The binder in these trials covers a largely helical face of a TerB family tellurite resistance protein from a Saprospiraceae bacterium. The surface is rich in glutamate and aspartate, with aromatic and small nonpolar side chains among them. All structures and binding effects here are computed estimates, which only experiments could confirm.

Target sequence: MNKQRKPEAFYQKLAYLFYAVADADGKVEKKELVKLHEEVLAIWKAIDDSVDEFNTDLSFEIEAVFDWLEENQFSYKDALTEFKDYALEHRSLFDAEIRSKIMHTCRELAGVYRSISLQEENILHDIDRFLEIL

Starting binder, a 74-residue minibinder: SIEEIKRTIKEIEEELVILIAQYAEYREIYEEAIAEGDEERREAALEILRQLKIRIVKLQLTKEQLEKKLKALQ

Structure prediction before any mutation:
Amino acid sequence: MNKQRKPEAFYQKLAYLFYAVADADGKVEKKELVKLHEEVLAIWKAIDDSVDEFNTDLSFEIEAVFDWLEENQFSYKDALTEFKDYALEHRSLFDAEIRSKIMHTCRELAGVYRSISLQEENILHDIDRFLEIL
Amino acid sequence: SIEEIKRTIKEIEEELVILIAQYAEYREIYEEAIAEGDEERREAALEILRQLKIRIVKLQLTKEQLEKKLKALQ
Repeated sequence: MNKQRKPEAFYQKLAYLFYAVADADGKVEKKELVKLHEEVLAIWKAIDDSVDEFNTDLSFEIEAVFDWLEENQFSYKDALTEFKDYALEHRSLFDAEIRSKIMHTCRELAGVYRSISLQEENILHDIDRFLEIL
Repeated sequence: SIEEIKRTIKEIEEELVILIAQYAEYREIYEEAIAEGDEERREAALEILRQLKIRIVKLQLTKEQLEKKLKALQ
């Protein structure tokens, strides 16, 4: 059963990954922030079975950390490395269902303008292969 | 400079102490509102707790970034 509570760091490191996808071609726009919010509400909030409304906000840390990364002009390559290092250290948190949800959100973020740049295609391919061998 | 980074880290630590104390205070207000069935106070306290948490998380990340920079310069 994959519904056990994920640690706070899990949600924070997802933000690094999603930021890396959004910033891969050098700009994070308001439309990407809106898309991220939609994905948090539709997918990531639901993976945490804690019913305490106070504690259900862990998934919203994805947005807070994403915003911080953008505000600080964090390198998208460094952000990707931060996520990969975390995932390698915590493989058990990233089962097939979680990996599928990750790829879905990454693709949605890359496709917010209905066309995906070559850089976004390259980073999506890299992430997909990383998750396959995780 | 190294001295500016150290000063900024100290300022962040001081602000975190204040914010964490405010978080604890509003956590008590939230619990009281639940016990009293006061939905309006509950929702207001919850929103303040969310904003405090966001601020705390961002300051902690900024502090961690500065600590890495400081270590690299020493």

At the outset, the binder's first helix reaches the target around E53 and F54, while its second runs from there past D57 and E61 to W68. Each trial makes substitutions in the baseline, the best binder so far, and is judged against it.

## Trial 1: R42K

Binder R42, in the second helix, forms a salt bridge with target E53. With lysine here, predicted affinity falls. K42 finds no lasting partner, the binder moves, and its L46 and L49 leave target F54. Lysine keeps the charge, but may lack the reach to hold the pairing.

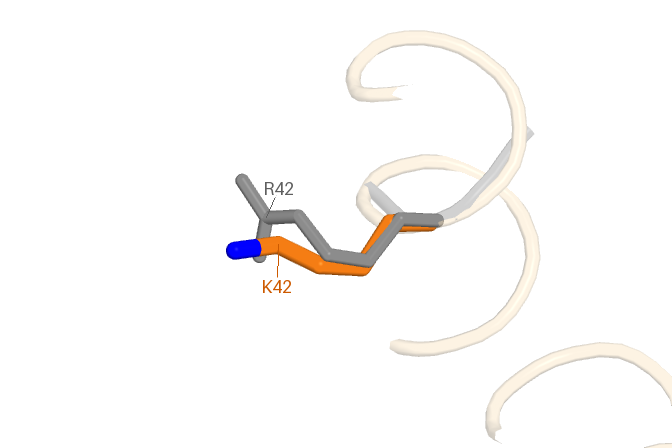
R42K, with the old side chain in gray and the new in orange; target residues are blue in these close-ups, though none is near enough to appear here. Here and below, any dashes link polar atoms that lie close in one sampled model; the discussion ignores those that don't recur across predictions.

## Trial 2: Y30R

In the binder's first helix, Y30 hydrogen-bonds to target E53 and rests against F54. The arginine variant is less likely to bind, by the model. In an altered pose, R30 lies against target N72 instead. The ring probably helped seat this end of the binder in a way that positive charge cannot.

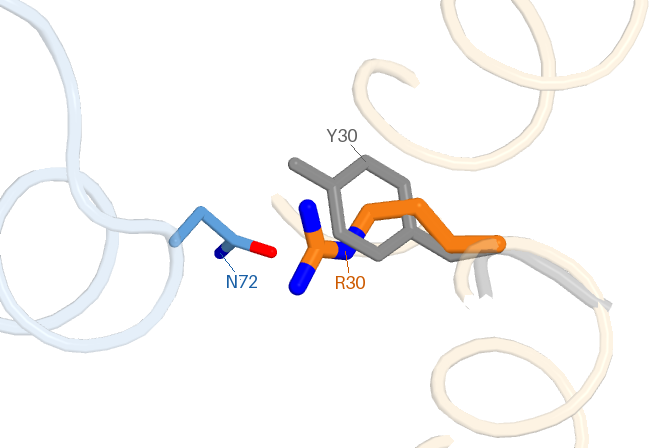
Y30R, shown with target N72.

## Trial 3: K53P

Binder K53, midway along the second helix, pairs with target E8 and E61. Proline lowers predicted affinity. It makes no persistent contact, and binder R42 and R50 lose their salt bridges as the pose changes. Besides removing the charge, proline lacks a backbone NH and probably distorts the helix.

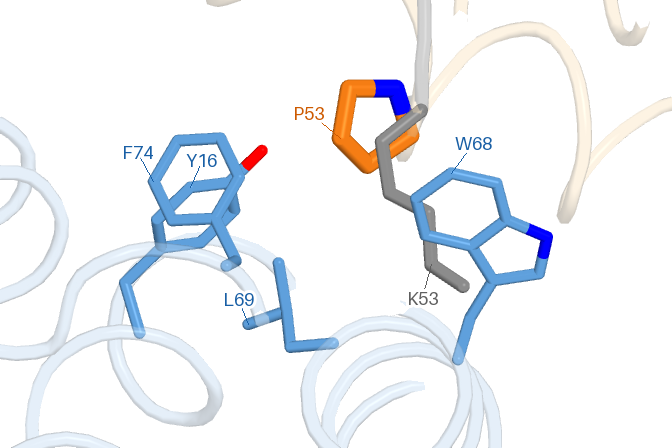
K53P, shown with target Y16, W68, L69 and F74.

## Trial 4: K53E

The same lysine, partner to target E8 and E61, now becomes glutamate. Predicted affinity falls steeply, and no reliable placement of the binder emerges. Repulsion from the target's carboxylates is the likely cause.

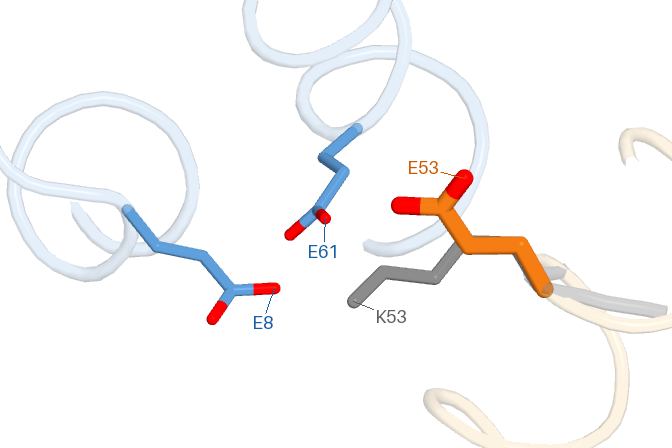
K53E, shown with target E8 and E61.

## Trial 5: R50P

Binder R50, in the second helix, lies along target D57 and forms a salt bridge with it. By the model, proline makes binding less likely. P50 has no stable contact, and the repositioned binder loses the hold of R42 and L46 on target E53. Helix strain may add to the loss of a long side chain.

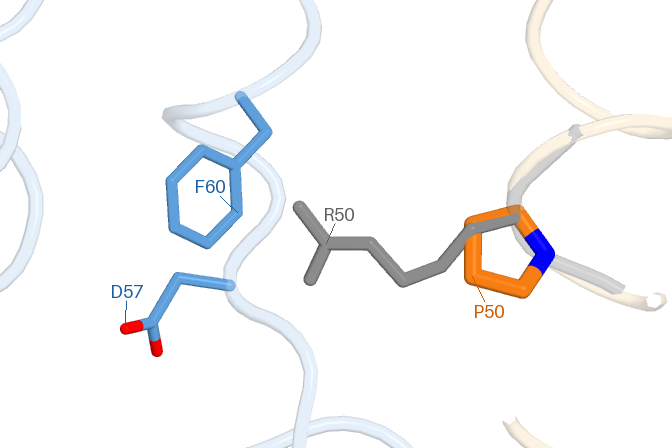
R50P, shown with target D57 and F60.

## Trial 6: K68R

Near the end of the second helix, binder K68 pairs with target E82. Arginine leaves predicted affinity essentially unchanged, so the baseline stays. R68 does not maintain the salt bridge, which suggests that this peripheral pairing contributes little.

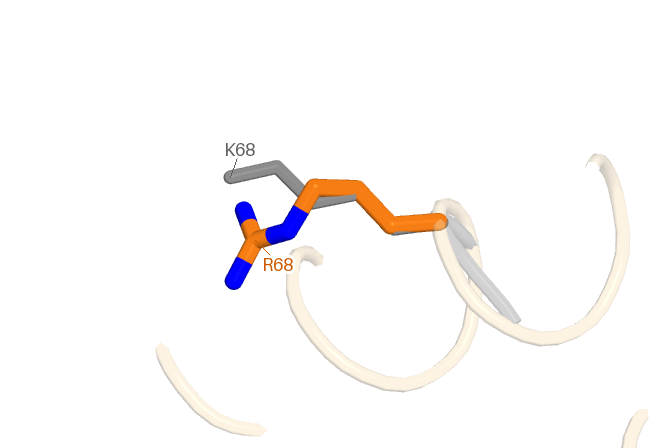
K68R, with no target residue near enough to draw.

## Trial 7: K53R

Arginine replaces the binder lysine that bridges target E8 and E61. Predicted affinity drops. R53 keeps those partners and adds target D57, but the pose changes: binder R50 loses D57, and L46 and L49 lose target F54. The larger head group may compete with R50, so charge alone seems insufficient here.

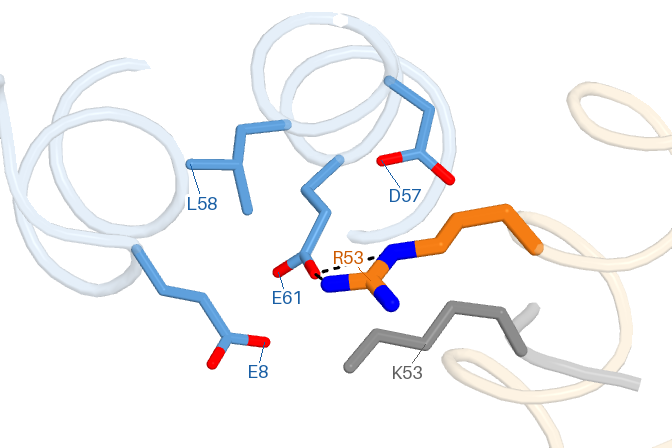
K53R, shown with target E8, D57, L58 and E61.

## Trial 8: L61G

Binder L61, in the second helix, sits against target V65 and W68. The glycine variant is far less likely to bind, by the model, and has no dependable pose. Glycine probably leaves this nonpolar patch uncovered while also loosening the helix.

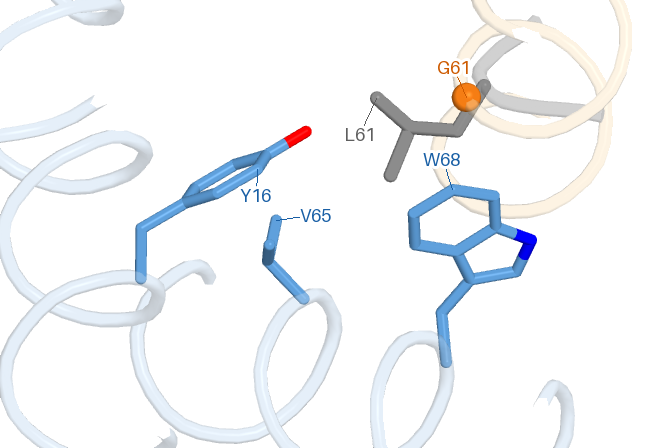
L61G, shown with target Y16, V65 and W68.

## Trial 9: L61W

The leucine on target V65 and W68 next becomes tryptophan. Predicted affinity falls. W61 retains those contacts and reaches target Y16, but the binder is displaced, and its R27, R42 and L46 lose contacts around target E53 and F54. The site appears to suit a medium-sized hydrophobic residue.

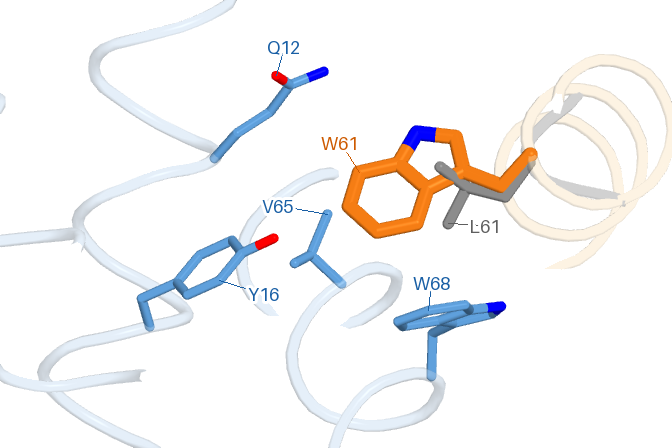
L61W, shown with target Q12, Y16, V65 and W68.

## Trial 10: R27Q and K58R

Binder R27, in the first helix, leans on target F54. Binder K58, in the second, lies against target D67 and W68, forms salt bridges with D67 and E71, and makes a backbone hydrogen bond with W68. Together the substitutions cut predicted affinity sharply. There is no trustworthy pose to inspect, and neither change can be blamed alone.

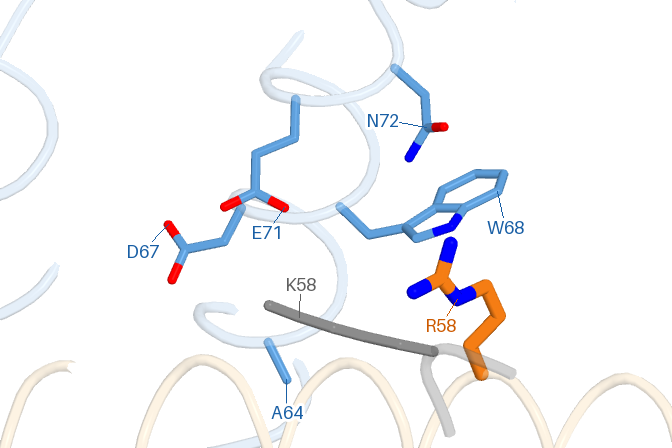
K58R, shown with target A64, D67, W68, E71 and N72.

## Trial 11: V57H

Binder V57, in the second helix, only grazes target E8, Q12, E61 and V65. Histidine makes binding much less likely, by the model, and no convincing complex forms. A lightly touching residue can still occupy a tight space, and the larger, polar ring may not fit.

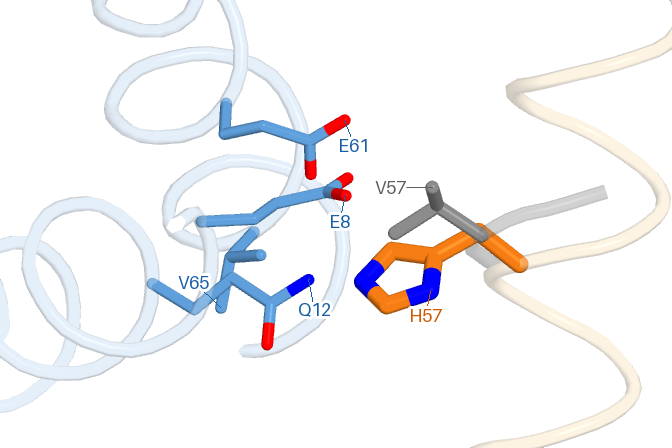
V57H, shown with target E8, Q12, E61 and V65.

## Trial 12: I54K

Binder I54, in the second helix, just brushes target A64. With lysine, predicted affinity rises, and I54K enters the baseline. K54 packs against A64 and the binder resettles: its Y23 and R27 engage target D57, and its L46 meets target F60, while earlier contacts with E53 and F54 are lost. Lysine probably suits this spot because its hydrocarbon stem can cover alanine while its charge sits near target E63 and D67.

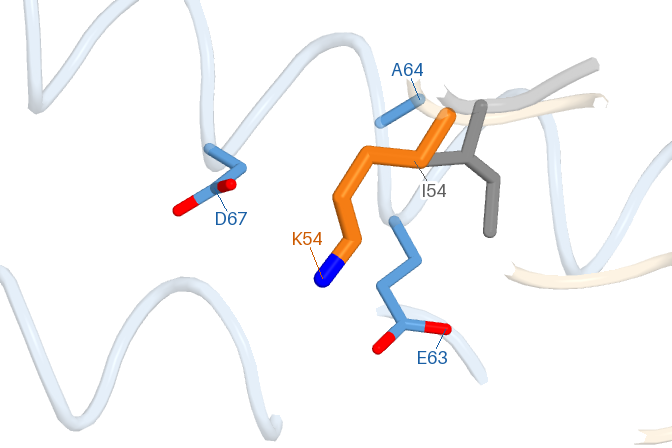
I54K, shown with target E63, A64 and D67.

## Trial 13: T62S and E64K

In the second helix, binder T62 lightly touches target W68, and binder E64 pairs with target K13 while lying near the like-charged E82. Predicted affinity declines for this variant. Neither new residue holds a contact. Losing the K13 salt bridge is a plausible cause, but the serine may contribute too.

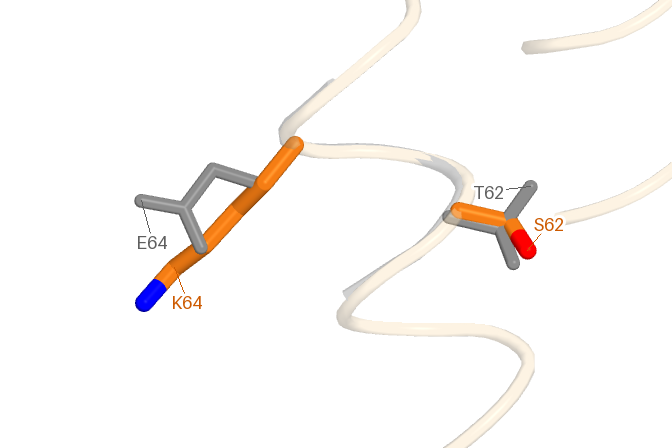
T62S and E64K, with no target residue near enough to draw.

## Trial 14: R50K

In the current pose, binder R50 rests on target F60 and pairs with E63. Predicted affinity holds about level with lysine, and the baseline keeps arginine. K50 still lies on F60 but drops the salt bridge, suggesting that the packing matters more than this ion pair.

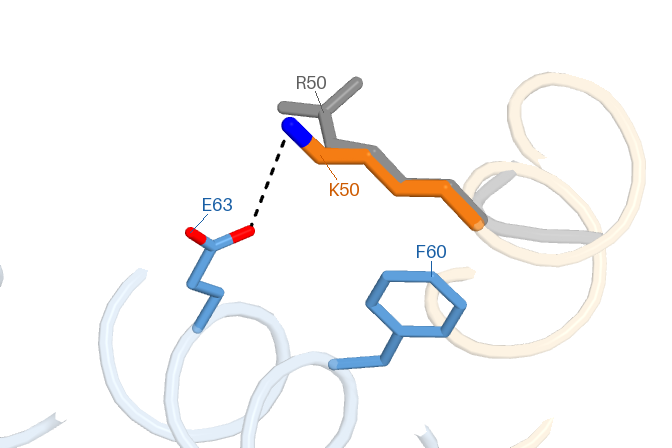
R50K, shown with target F60 and E63.

## Trial 15: I20K

Binder I20, in the first helix, has no consistent contact with the target. The lysine variant is more likely to bind, by the model, and becomes the baseline. K20 has no lasting contact either, so the contacts do not explain the gain. Long-range attraction to the acidic target is one possibility.

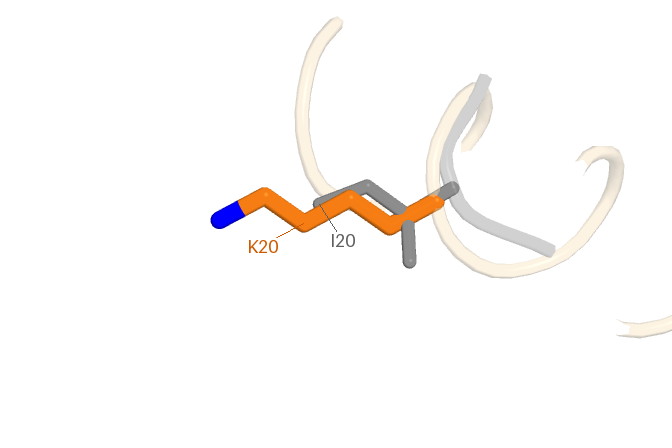
I20K, with no target residue near enough to draw.

## Trial 16: K54R and K58Y

Binder K54 now lies against target E63 and A64, with salt bridges to E63 and D67. Binder K58 touches target W68 and pairs with E71. Predicted affinity rises, and both substitutions are carried forward.

R54 packs against target A64 and D67 and pairs with D67 and E71. Y58 spreads across target A64, D67, W68 and E71 and hydrogen-bonds to E71, while binder V57 gains contact with target V65. Arginine seems to take over the ion pair as the ring covers more surface, though their separate contributions are unknown.

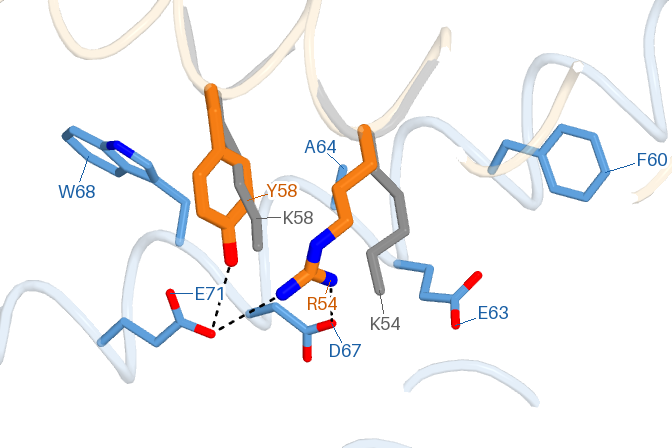
K54R and K58Y, shown with target F60, E63, A64, D67, W68 and E71.

## Trial 17: Y58W and E64K

Binder Y58 covers target A64, D67, W68 and E71, hydrogen-bonding to the last, and binder E64 pairs with target K13. This combination brings a large fall in predicted affinity. W58 covers the same residues, but its hydrogen bond goes to the A64 backbone, and binder R54 loses E71. K64 again has no partner. Disrupted pairing at either site could be responsible, since E64K is never tested alone.

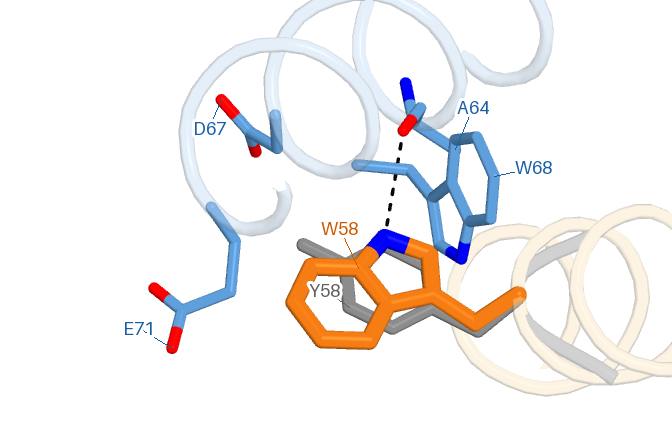
Y58W, shown with target A64, D67, W68 and E71.

## Trial 18: R50M and K53A

Binder R50 and K53 both lie against target F60, pairing with target E63 and E8 respectively. By the model, the variant is far less likely to bind. M50 and A53 still touch F60, but the salt bridges disappear, as does that between binder R27 and target E53. Nonpolar contact apparently cannot replace positive charge here, although the two substitutions cannot be separated.

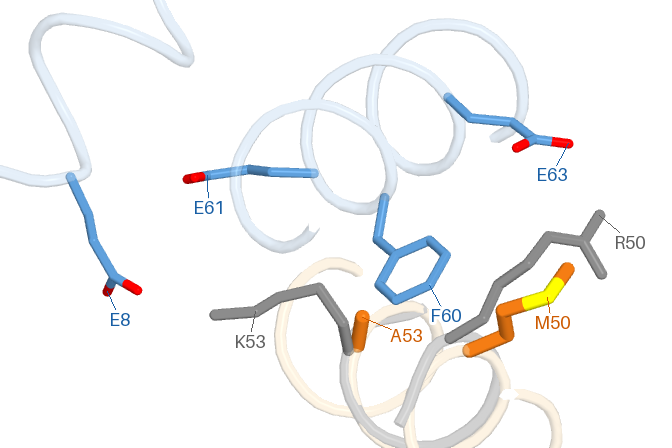
R50M and K53A, shown with target E8, F60, E61 and E63.

## What the target asks of a binder

The best design is the one from trial 16, carrying I20K, I54R and K58Y relative to the start. Its predicted affinity is far higher, and its interface is modelled with confidence.

Final binder: SIEEIKRTIKEIEEELVILKAQYAEYREIYEEAIAEGDEERREAALEILRQLKRRIVYLQLTKEQLEKKLKALQ

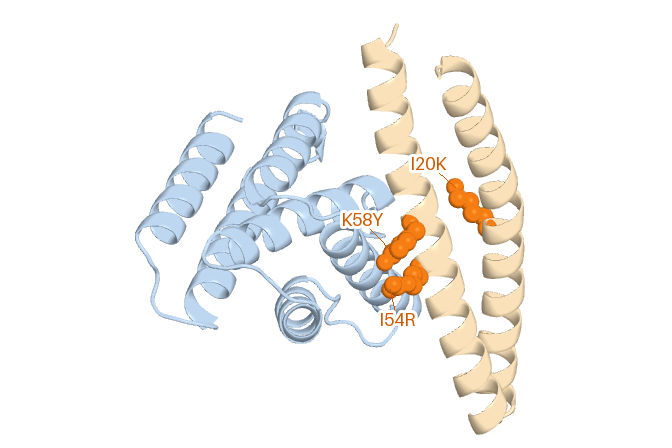
The final complex, with the target in pale blue, the binder in pale orange and the side chains that differ from the start as orange spheres.

The predictions favor a second helix that combines positive charges with well-fitted nonpolar side chains. On the binder, position 50 accepts arginine or lysine over target F60, position 53 prefers lysine near target E8, and position 54 suits a long basic residue reaching across target A64 to D67. Small V57 and medium-sized L61 cover target V65, with L61 also meeting Y16 and W68. Tyrosine at binder position 58, alongside R54, fits against target W68 and E71.

Around this core, binder Y23 and R27 hold target D57, and binder E64 is worth retaining opposite target K13. Lysine is favored at binder position 20 for reasons that remain unclear, while position 68 tolerates either lysine or arginine.

The predictions argue against proline in the contact helix, glutamate at binder position 53, removing the charges at 50 and 53 together, histidine at 57, and glycine or tryptophan at 61. Added positive charge seems useful only where its position and shape suit the surface.